# A nanobody against the HicA toxin of Acinetobacter: mutations at the interface

The target is the HicA family toxin of a type II toxin-antitoxin system from Acinetobacter, and the sequence shown may be one domain of it. HicA toxins are typically ribonucleases held in check by a partner antitoxin, HicB. The binder is a nanobody of 124 residues.

Target sequence: MSQSDKLEQKLRAKPKPVSFPWDDLVTLMKQYGFTVLTRKAKGSHFTFYHPETGLKVKLSRSHPDDVLKGYQIANAIEAIDQVKRDKESS

Starting nanobody sequence: QVQLQESGGGLVQAGGSLRLSCAASGRTSRVYSMGWFRQAPGKEREFVAAIRLGSGRTYDADSVKGRFAISRDNAKNTVYLQMNSLKPEDTAVYYCAASNTLFSREFKFEPDYWGQGTQVTVSS

Structure prediction before any mutation:
């Protein structure tokens, strides 16, 4: 089982993880083909952009603990699911 | 290029109902969210409702919660706004909008494409 498979299993865990690190999310999203865009004016706001499909999803990096909140986990999962659906439909 | 065409607007008495439709055409494979805004004369355009096309999850503005419902028919590339219990203050031009961004509770629906708008007039 690859590192990205283990990260995805953790992200999809039930109940939702309470300490999923931001850097682990970035790693997993990059494995699915997302790139990270940052708006300097807001500092903590990041856009994950999927160039192949055009999909964007925005998430805030929490400070100081840098872990995802439950609703952010749900949004990340939906973004990954959408990329998977786009591959299967094309 | 994504084109959005609204329909279903018109004149209705207070307490009545209307159903707006918005058909998307062009490069719809890159559209992940759709929604509705409205603009009354002399006011700023305001968010009404949005839907994530993939999951079907919806968000409604507080001013319309419980009265309006957004839905989708992905086979027709169409979203709908069911408007019930209409009030004179719902009078506005209603704009369909679409985006390649998944909106969230933290981030407003930010349209990349707009329709031409359809007039809804609610008489007392």
């Amino acid at each position: 089982m690859s590192q990205s498979d283990k990260l995805e299993q953790k992200l999809r865990a039930k109940p939702k993880p309470v300490s999923f690190p931001w850097d682990d999310l970035v790693t997993l999203m990059k494995q699915y083909g997302f790139t990270v865009l940052t708006r300097k004016a807001k500092g903590s706001h990041f856009t994950f952009y999927h160039p192949e499909t055009g999909l964007k999803v925005k998430l805030s990096r929490s400070h100081p603990d840098d872990v995802l909140k439950g609703y952010q986990i749900a949004n990340a999962i939906e973004a990954i699911d959408q990329v998977k659906r786009d591959k299967e439909s094309s | 290029q994504v084109q959005l065409q609204e329909s279903g607007g018109g004149l209705v008495q207070a307490g009545g109902s209307l159903r707006l439709s918005c058909a998307a055409s062009g490069r719809t494979s890159r559209v992940y969210s759709m929604g509705w805004f409205r603009q009354a004369p002399g006011k700023e355009r305001e968010f009404v409702a949005a839907i994530r096309l993939g999951s079907g999850r919806t968000y409604d503005a507080d001013s319309v919660k419980g009265r309006f419902a957004i839905s989708r028919d992905n086979a027709k590339n169409t979203v709908y706004l069911q408007m019930n219990s209409l009030k004179p203050e719902d009078t506005a031009v209603y704009y369909c909008a679409a985006s390649n961004t998944l909106f969230s509770r933290e981030f407003k629906f930010e349209p990349d494409y707009w329709g031409q708008g359809t007039q809804v007039t609610v008489s007392s």

Both chains are numbered sequentially from their first residue, so the nanobody numbers do not follow an antibody numbering scheme. The structures and the binding effects described here are all computed; plausible as they may be, none has been measured.

The site on the target combines three kinds of surface. A strand running from Gly54 to Ser60 offers backbone for pairing and a mixture of greasy and polar side chains, with His45 on another strand close by. The loop from Pro51 to Thr53 leads into it. Beside these lies helical surface from Tyr71 to Asp86, which includes the acidic residues Glu78 and Asp86 as well as Asn75, Ala79 and Gln82.

In the starting model, all three binding loops of the nanobody take part. From CDR1, Arg30 and Tyr32 reach the target's Glu52 to Leu55 stretch, and Tyr32 also meets the helical residues Gln82 and Asp86. From CDR2, Arg52 and Ser55 engage Glu78. CDR3 covers the strand: Asn100 and Leu102 pair with the backbone of Lys56, Phe107 lies against His45, Lys58 and Leu59, and Glu110 forms a salt bridge with Lys58. Each design below carries one mutation and is compared with the running best, which at the outset is the starting nanobody.

## 1. Y32F

The first design changes Tyr32, in CDR1, to phenylalanine. The mutation is predicted to be tolerated, ranking level with the starting nanobody, which remains the running best.

Tyr32 makes hydrogen bonds to the target's Asp86 and to the backbone of Thr53, and its ring rests against Leu55, Gln82 and Asp86. Phe32 loses both hydrogen bonds but keeps its ring against Leu55 and Gln82, and now against Thr53 too. Elsewhere, Leu102 loses its packing on Ala79 and Glu106 its hydrogen bond to Gln72. The likely reason for the small effect is that the aromatic ring, which both residues have, contributes more here than the hydroxyl group.

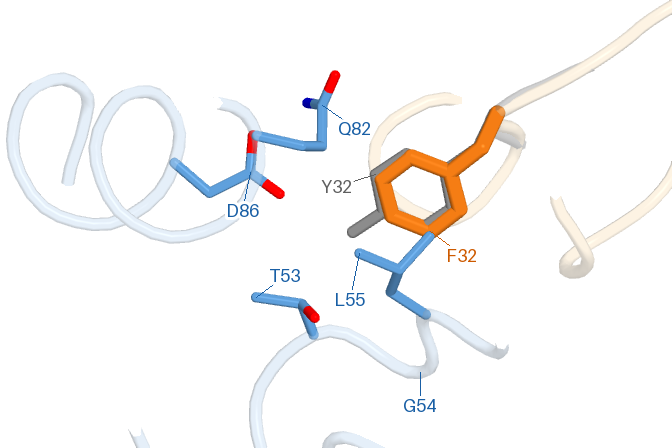
Close-up of Y32F, with the old side chain in gray, the new one in orange and target residues Thr53, Gly54, Leu55, Gln82 and Asp86 in blue. These views use one predicted model apiece and draw its polar contacts as dashes; the text counts only contacts that most of the models share.

## 2. R105E

Arg105, in CDR3, becomes glutamate, which reverses its charge. The design ranks about level with the running best in the prediction, and the starting nanobody is kept.

Arg105 lies against the ring of the target's Tyr71. Glu105 has only slight contact with Tyr71 and Asn75. Neither partner carries a charge, which may be why exchanging a positive side chain for a negative one has so little predicted effect.

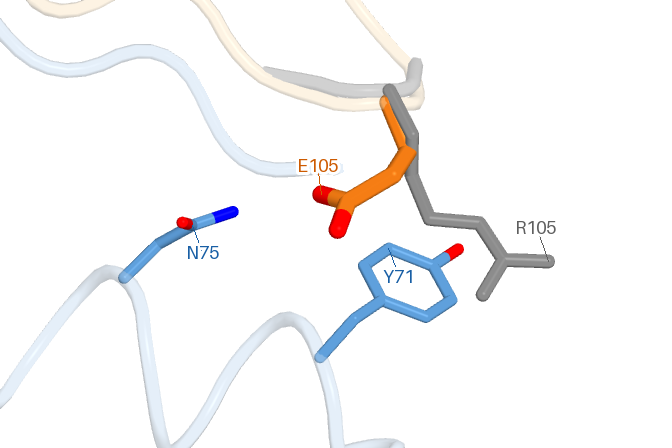
Close-up of R105E, showing target residues Tyr71 and Asn75.

## 3. Y32K

Here Tyr32 is replaced by lysine. The mutation is predicted to be highly damaging, and the design falls far behind the running best, which is unchanged.

The tyrosine's ring contacts and its two hydrogen bonds have been described above. For Lys32 the model gives no placement that can be trusted, so its new contacts cannot be listed. Lysine is long enough to reach out and has a charge opposite to that of the target's Asp86, yet this does not rescue the design. A plausible reading is that a flexible, charged chain cannot replace a flat aromatic ring beside Leu55.

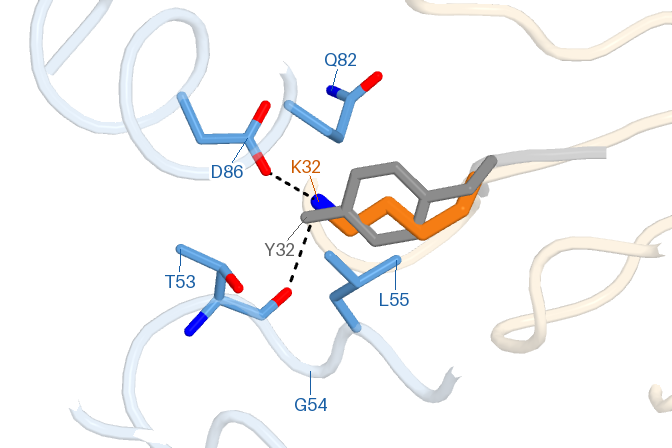
Close-up of Y32K, showing target residues Thr53, Gly54, Leu55, Gln82 and Asp86.

## 4. Y32G

Glycine at position 32 removes the side chain altogether. This design ranks worse than the running best in the prediction, though not as far behind as the lysine version, and it is not carried forward.

Gly32 retains only faint contact with the target's Leu55 and Gln82. There is some compensation nearby: Ser29 gains a hydrogen bond to Asp86, and the backbone of Ser55 gains one to Glu78. Glu106, however, loses its hydrogen bond to Gln72. The new polar contacts apparently do not make up for the missing ring.

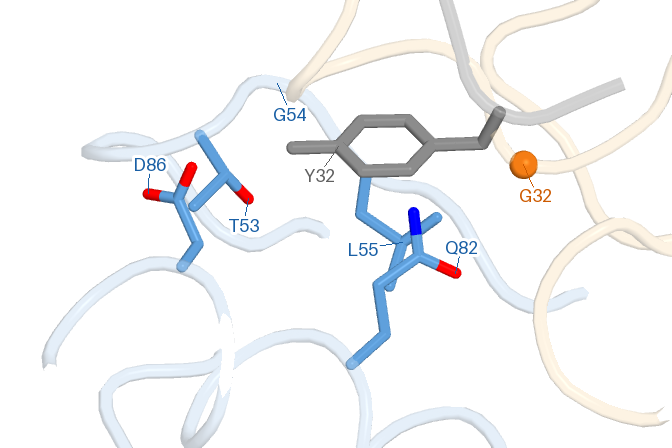
Close-up of Y32G, showing target residues Thr53, Gly54, Leu55, Gln82 and Asp86.

## 5. L102G

The mutation moves to the middle of CDR3, where Leu102 becomes glycine. It is predicted to weaken binding severely, and the starting nanobody stays in place as the running best.

Leu102 does two things in the model: its side chain packs against the target's Leu55 and Ala79, while its backbone pairs with that of Lys56. With glycine there, the residue can no longer be placed with confidence. The side chain's greasy contacts are necessarily gone, and glycine's flexibility may also make the backbone pairing harder to hold.

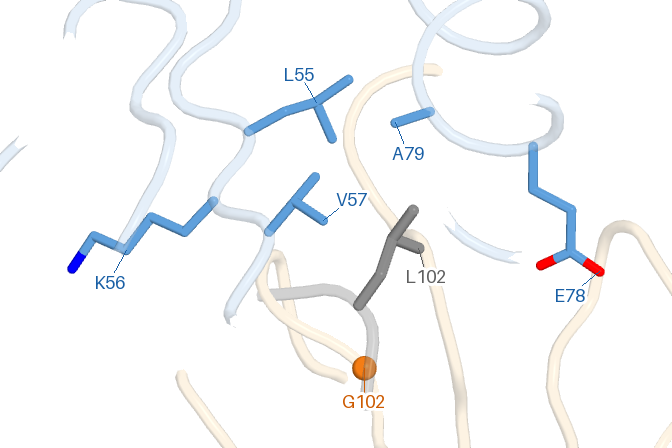
Close-up of L102G, showing target residues Leu55, Lys56, Val57, Glu78 and Ala79.

## 6. G54Y

Gly54 of the nanobody, in CDR2, is changed to tyrosine, adding a large side chain where there was none. The prediction puts the design level with the running best, so nothing is carried forward.

The glycine only grazes the target's Gln82 and Arg85. Tyr54 lies against Glu78 and Arg85, a clear increase in contact without a predicted gain. One possible reason is that these charged partners offer a tyrosine ring little greasy surface to bury against.

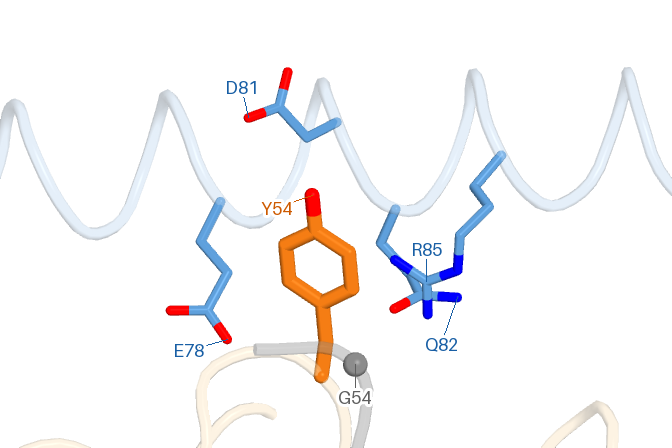
Close-up of G54Y, showing target residues Glu78, Asp81, Gln82 and Arg85.

## 7. Y32N

Tyr32 is now exchanged for asparagine, which is small and polar. The design comes out behind in the prediction, and the running best is still the starting nanobody.

Asn32 touches the target's Leu55 and Gln82 only lightly and makes neither of the tyrosine's hydrogen bonds. Around it, Arg30 forms a new salt bridge with Asp86 and Leu102 packs on Val57, while Glu106 loses its bond to Gln72. Asparagine can form hydrogen bonds but has no ring, which fits the pattern at this position: phenylalanine is tolerated, whereas glycine, asparagine and lysine all rank lower.

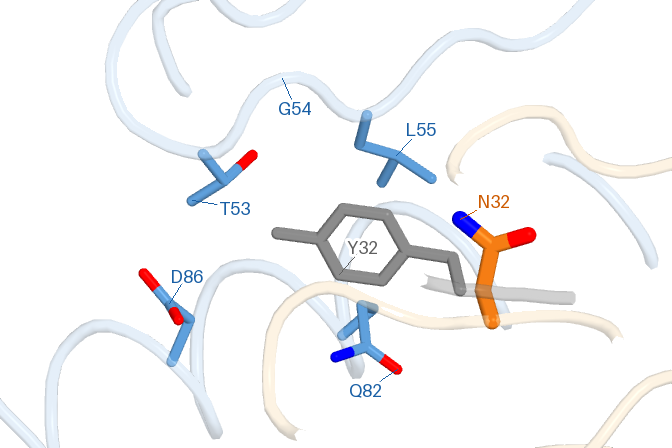
Close-up of Y32N, showing target residues Thr53, Gly54, Leu55, Gln82 and Asp86.

## 8. S104T

Ser104, in CDR3, becomes threonine, a change that adds one methyl group and keeps the hydroxyl. The mutation is predicted to be advantageous, and the S104T design becomes the running best.

Ser104 makes only marginal contact with the target's Lys58 and Asn75. Thr104 packs properly against Asn75, probably because the extra methyl group fills space that serine leaves open. The neighbors shift as well. Leu102 packs on Val57 and no longer on Leu55, and Glu106 gains a hydrogen bond to the backbone of Ser60 but loses one to Tyr71.

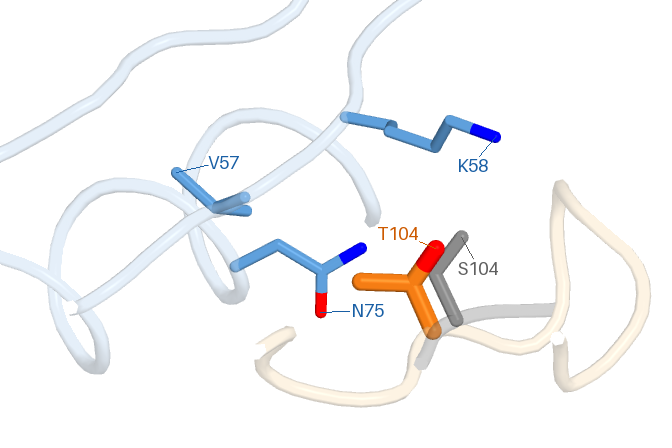
Close-up of S104T, showing target residues Val57, Lys58 and Asn75.

## 9. L102W

With Thr104 in place, Leu102 is replaced by the much larger tryptophan. This design is predicted to bind more weakly than the running best, which is retained.

In the running best, Leu102 packs on the target's Val57, Glu78 and Ala79 and pairs with the backbone of Lys56. Trp102 keeps all of these and adds Leu55 and Gln82. Arg30 and Tyr32 also gain contacts, with the Pro51 backbone and with Thr53. The one listed loss is the packing of Thr104 on Asn75. It may be that the bulk of tryptophan displaces its neighbor; in any case, more contacts do not bring a better rank here.

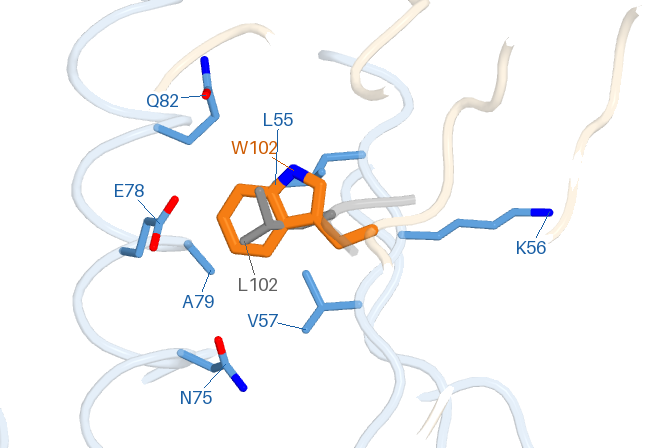
Close-up of L102W, showing target residues Leu55, Lys56, Val57, Asn75, Glu78, Ala79 and Gln82.

## 10. L102I

Isoleucine at position 102 has the same number of atoms as leucine but branches closer to the backbone. Even so, the mutation is predicted to be severely damaging, and the running best does not change.

Ile102 still pairs with the backbone of the target's Lys56 and still packs on Glu78. It exchanges Val57 and Ala79 for Leu55 and Gln82, and Glu106 loses its hydrogen bond to the Ser60 backbone. These are modest changes for so large a drop, and the contacts do not fully explain it. The shape of the side chain, and not just its greasiness, seems to matter.

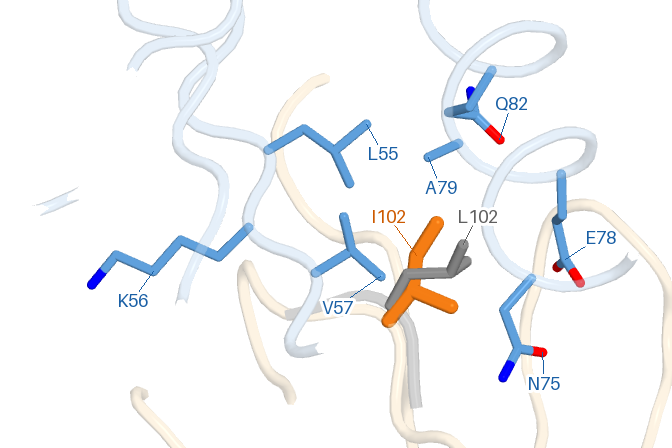
Close-up of L102I, showing target residues Leu55, Lys56, Val57, Asn75, Glu78, Ala79 and Gln82.

## 11. E110W

Glu110, toward the end of CDR3, is changed to tryptophan. The design ranks lower than the running best in the prediction and is set aside.

Glu110 forms a salt bridge with the target's Lys58. Trp110 has no negative charge to offer and makes only passing contact with that lysine. Loss of the charge pairing is the simplest explanation for the weaker prediction.

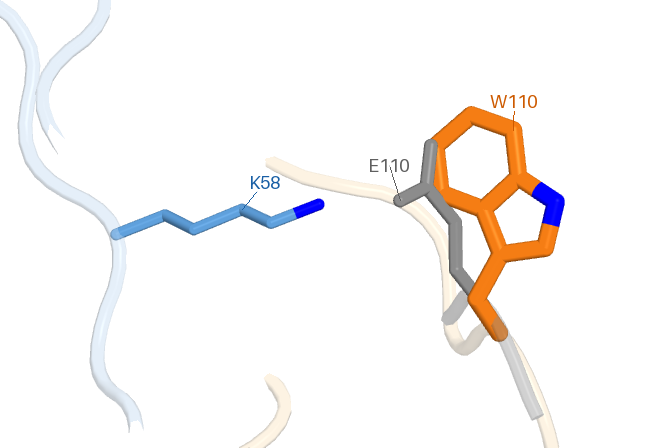
Close-up of E110W, showing target residue Lys58.

## 12. R57G

In CDR2, Arg57 is cut back to glycine. The mutation is predicted to be tolerated, with a rank close to that of the running best, which stays as it is.

Arg57 makes a salt bridge with the target's Glu78, and Gly57 has no lasting contact with the target. Arg52 also loses its hydrogen bond to Asn75, and Leu102 its packing on Val57 and Ala79, while Tyr32 gains a hydrogen bond to Thr53. Such losses would suggest a weaker design, and the contacts do not explain why the prediction hardly moves. Arg52, which also pairs with Glu78 in this background, may cover part of the loss.

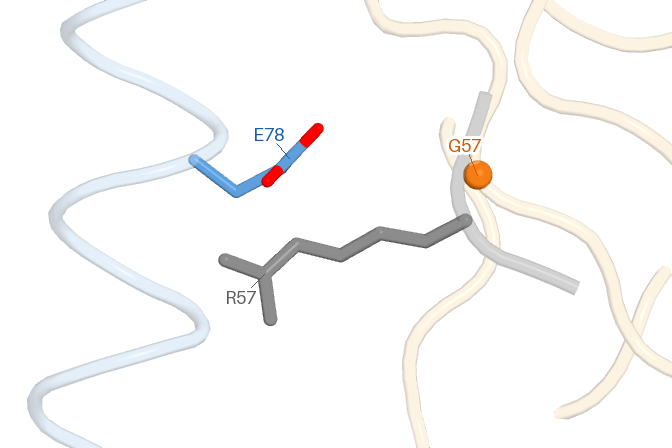
Close-up of R57G, showing target residue Glu78.

## 13. F107L

Phe107, in CDR3, becomes leucine, which is still greasy but smaller and not aromatic. The design falls far behind in the prediction, and S104T remains the running best.

Phe107 spans four target residues: His45, Lys58, Leu59 and Ser60. Leu107 packs on Lys58 alone. Away from the mutation, Arg30 gains a hydrogen bond to the Pro51 backbone and Arg52 loses the one to Asn75. Leucine is probably too small to cover the surface that the phenylalanine ring covers.

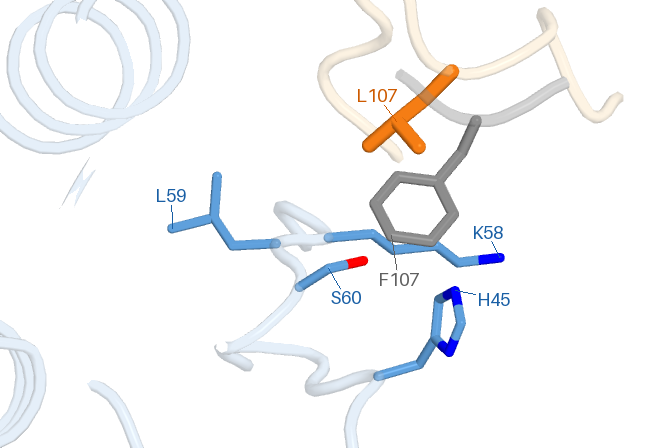
Close-up of F107L, showing target residues His45, Lys58, Leu59 and Ser60.

## 14. R52N

Arg52, in CDR2, is replaced by asparagine, which is shorter and uncharged. The mutation is predicted to be strongly advantageous, and the design carrying both S104T and R52N becomes the running best.

Arg52 has a salt bridge and packing with the target's Glu78 and a hydrogen bond to Asn75. Asn52 gives up the salt bridge but still packs on Glu78 and forms a hydrogen bond to it. The bond to Asn75 is now made by Arg57, Leu102 packs on Leu55 again, and Glu106 loses its bond to the Ser60 backbone. The smaller side chain may leave Arg57 more room to work, though the contacts alone do not account for so large a gain.

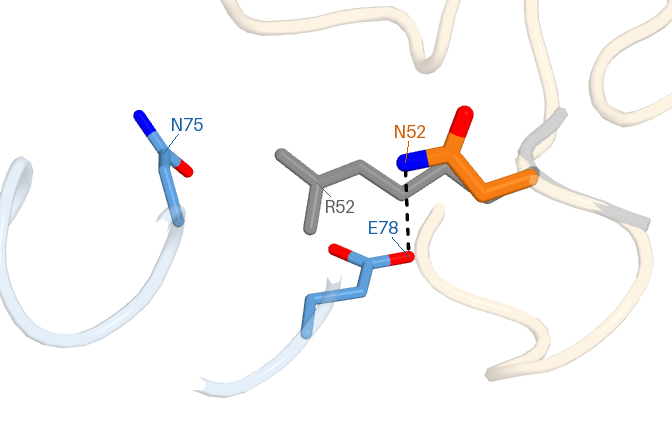
Close-up of R52N, showing target residues Asn75 and Glu78.

## 15. R105E

The charge reversal at position 105 is made again, now in the new background. It ranks about the same as the running best once more and is not adopted.

Arg105 no longer has any stable contact with the target in this model, whereas Glu105 forms a hydrogen bond to Asn75. The extra bond brings no clear predicted benefit. Thr104 and Arg57 already engage Asn75, so a further contact there may add little.

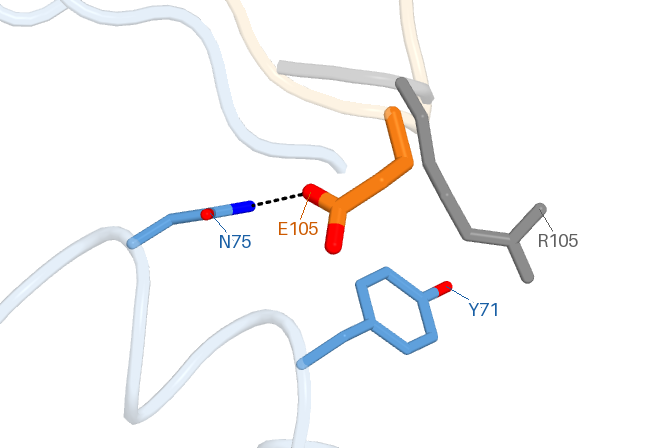
Close-up of R105E, showing target residues Tyr71 and Asn75.

## 16. R30S

Arg30, in CDR1, is shortened to serine. The mutation is predicted to be tolerated, and the running best is unaffected.

Arg30 packs on the target's Thr53 in the current model, and Ser30 scarcely reaches it. Since the arginine has only this one contact to lose, a small effect is unsurprising.

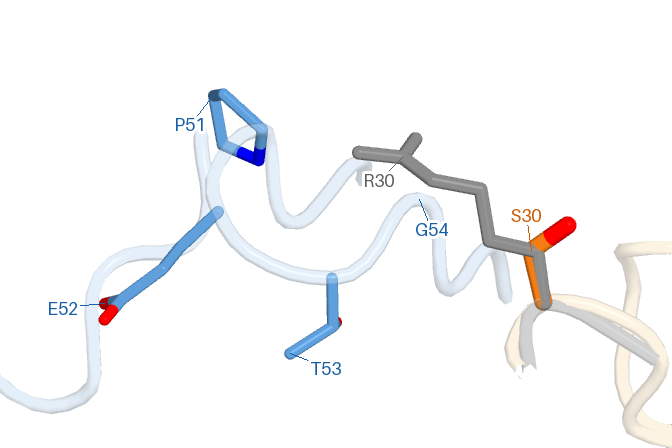
Close-up of R30S, showing target residues Pro51, Glu52, Thr53 and Gly54.

## 17. K108G

Lys108, in CDR3, is changed to glycine, losing both its charge and its side chain. The prediction shows no real difference from the running best, which is kept.

Neither Lys108 nor Gly108 has a stable contact with the target. With no interaction lost, a neutral result makes sense.

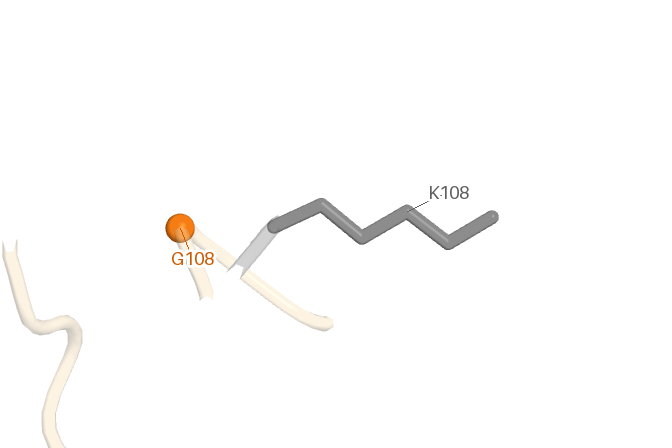
Close-up of K108G, where no target residue is close enough to be drawn.

## 18. F103V

Phe103, between Leu102 and Thr104 in CDR3, becomes valine. The design ranks worse than the running best in the prediction, so the mutation is not kept.

Like Lys108, Phe103 has no stable contact with the target, and nor does Val103. The differences appear elsewhere: Asn52 and Ser55 no longer pack on Glu78, Arg57 loses its hydrogen bond to Asn75, and Tyr32 gains one to Thr53. Phe103 may therefore act indirectly, its bulk helping to hold the binding loops in shape, but the contacts cannot confirm this.

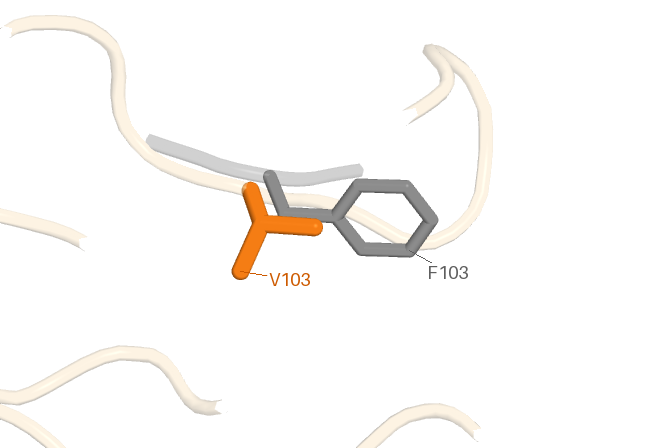
Close-up of F103V, where no target residue is close enough to be drawn.

## The best design

The best design overall is the starting nanobody with two mutations, S104T and R52N. It is predicted to bind far more tightly than the starting nanobody, and its modelled interface is confident.

Sequence of the best design: QVQLQESGGGLVQAGGSLRLSCAASGRTSRVYSMGWFRQAPGKEREFVAAINLGSGRTYDADSVKGRFAISRDNAKNTVYLQMNSLKPEDTAVYYCAASNTLFTREFKFEPDYWGQGTQVTVSS

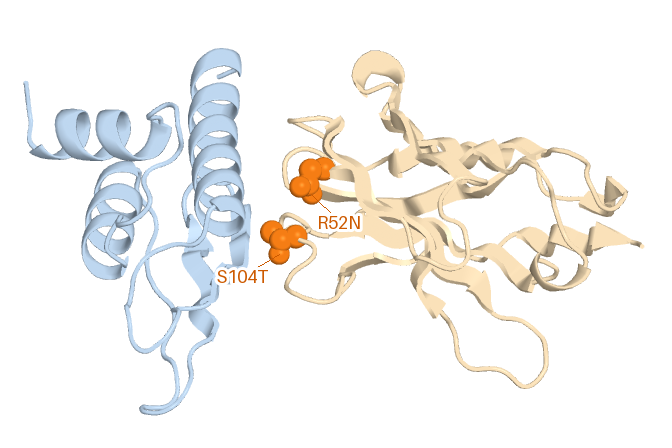
The whole complex of the final design, with the target in pale blue, the binder in pale orange and the side chains that differ from the start as orange spheres.

## What this target wants from a binder

The predictions favor a CDR3 that lies along the target's Gly54 to Ser60 strand. At its center, position 102 wants leucine: glycine, isoleucine and tryptophan all rank lower, so neither greasiness nor added bulk is enough. Position 107 favors phenylalanine, whose ring covers His45, Lys58, Leu59 and Ser60 where leucine does not. Position 110 favors glutamate, to pair with Lys58, although tryptophan is the only alternative tried.

In CDR1, position 32 wants an aromatic ring beside Leu55 and Gln82. Tyrosine and phenylalanine rank alike, while small, polar or flexible charged replacements are best avoided.

Around the helical residues Asn75 and Glu78, compact side chains do well: threonine at 104 and asparagine at 52 are the two predicted improvements. A longer, charged side chain is not automatically better, even opposite an acid such as Glu78. Arg57 appears dispensable, but it was tested only while Arg52 was still present, and its role beside Asn52 remains open.

Positions 30, 54, 105 and 108 tolerate the changes tried, which makes them reasonable places to adjust other properties. Position 103 calls for more care, since replacing its phenylalanine with valine is predicted to be harmful even though the residue has no stable contact with the target. Overall, the predictions reward side chains that fit their surroundings more than they reward the sheer number of contacts.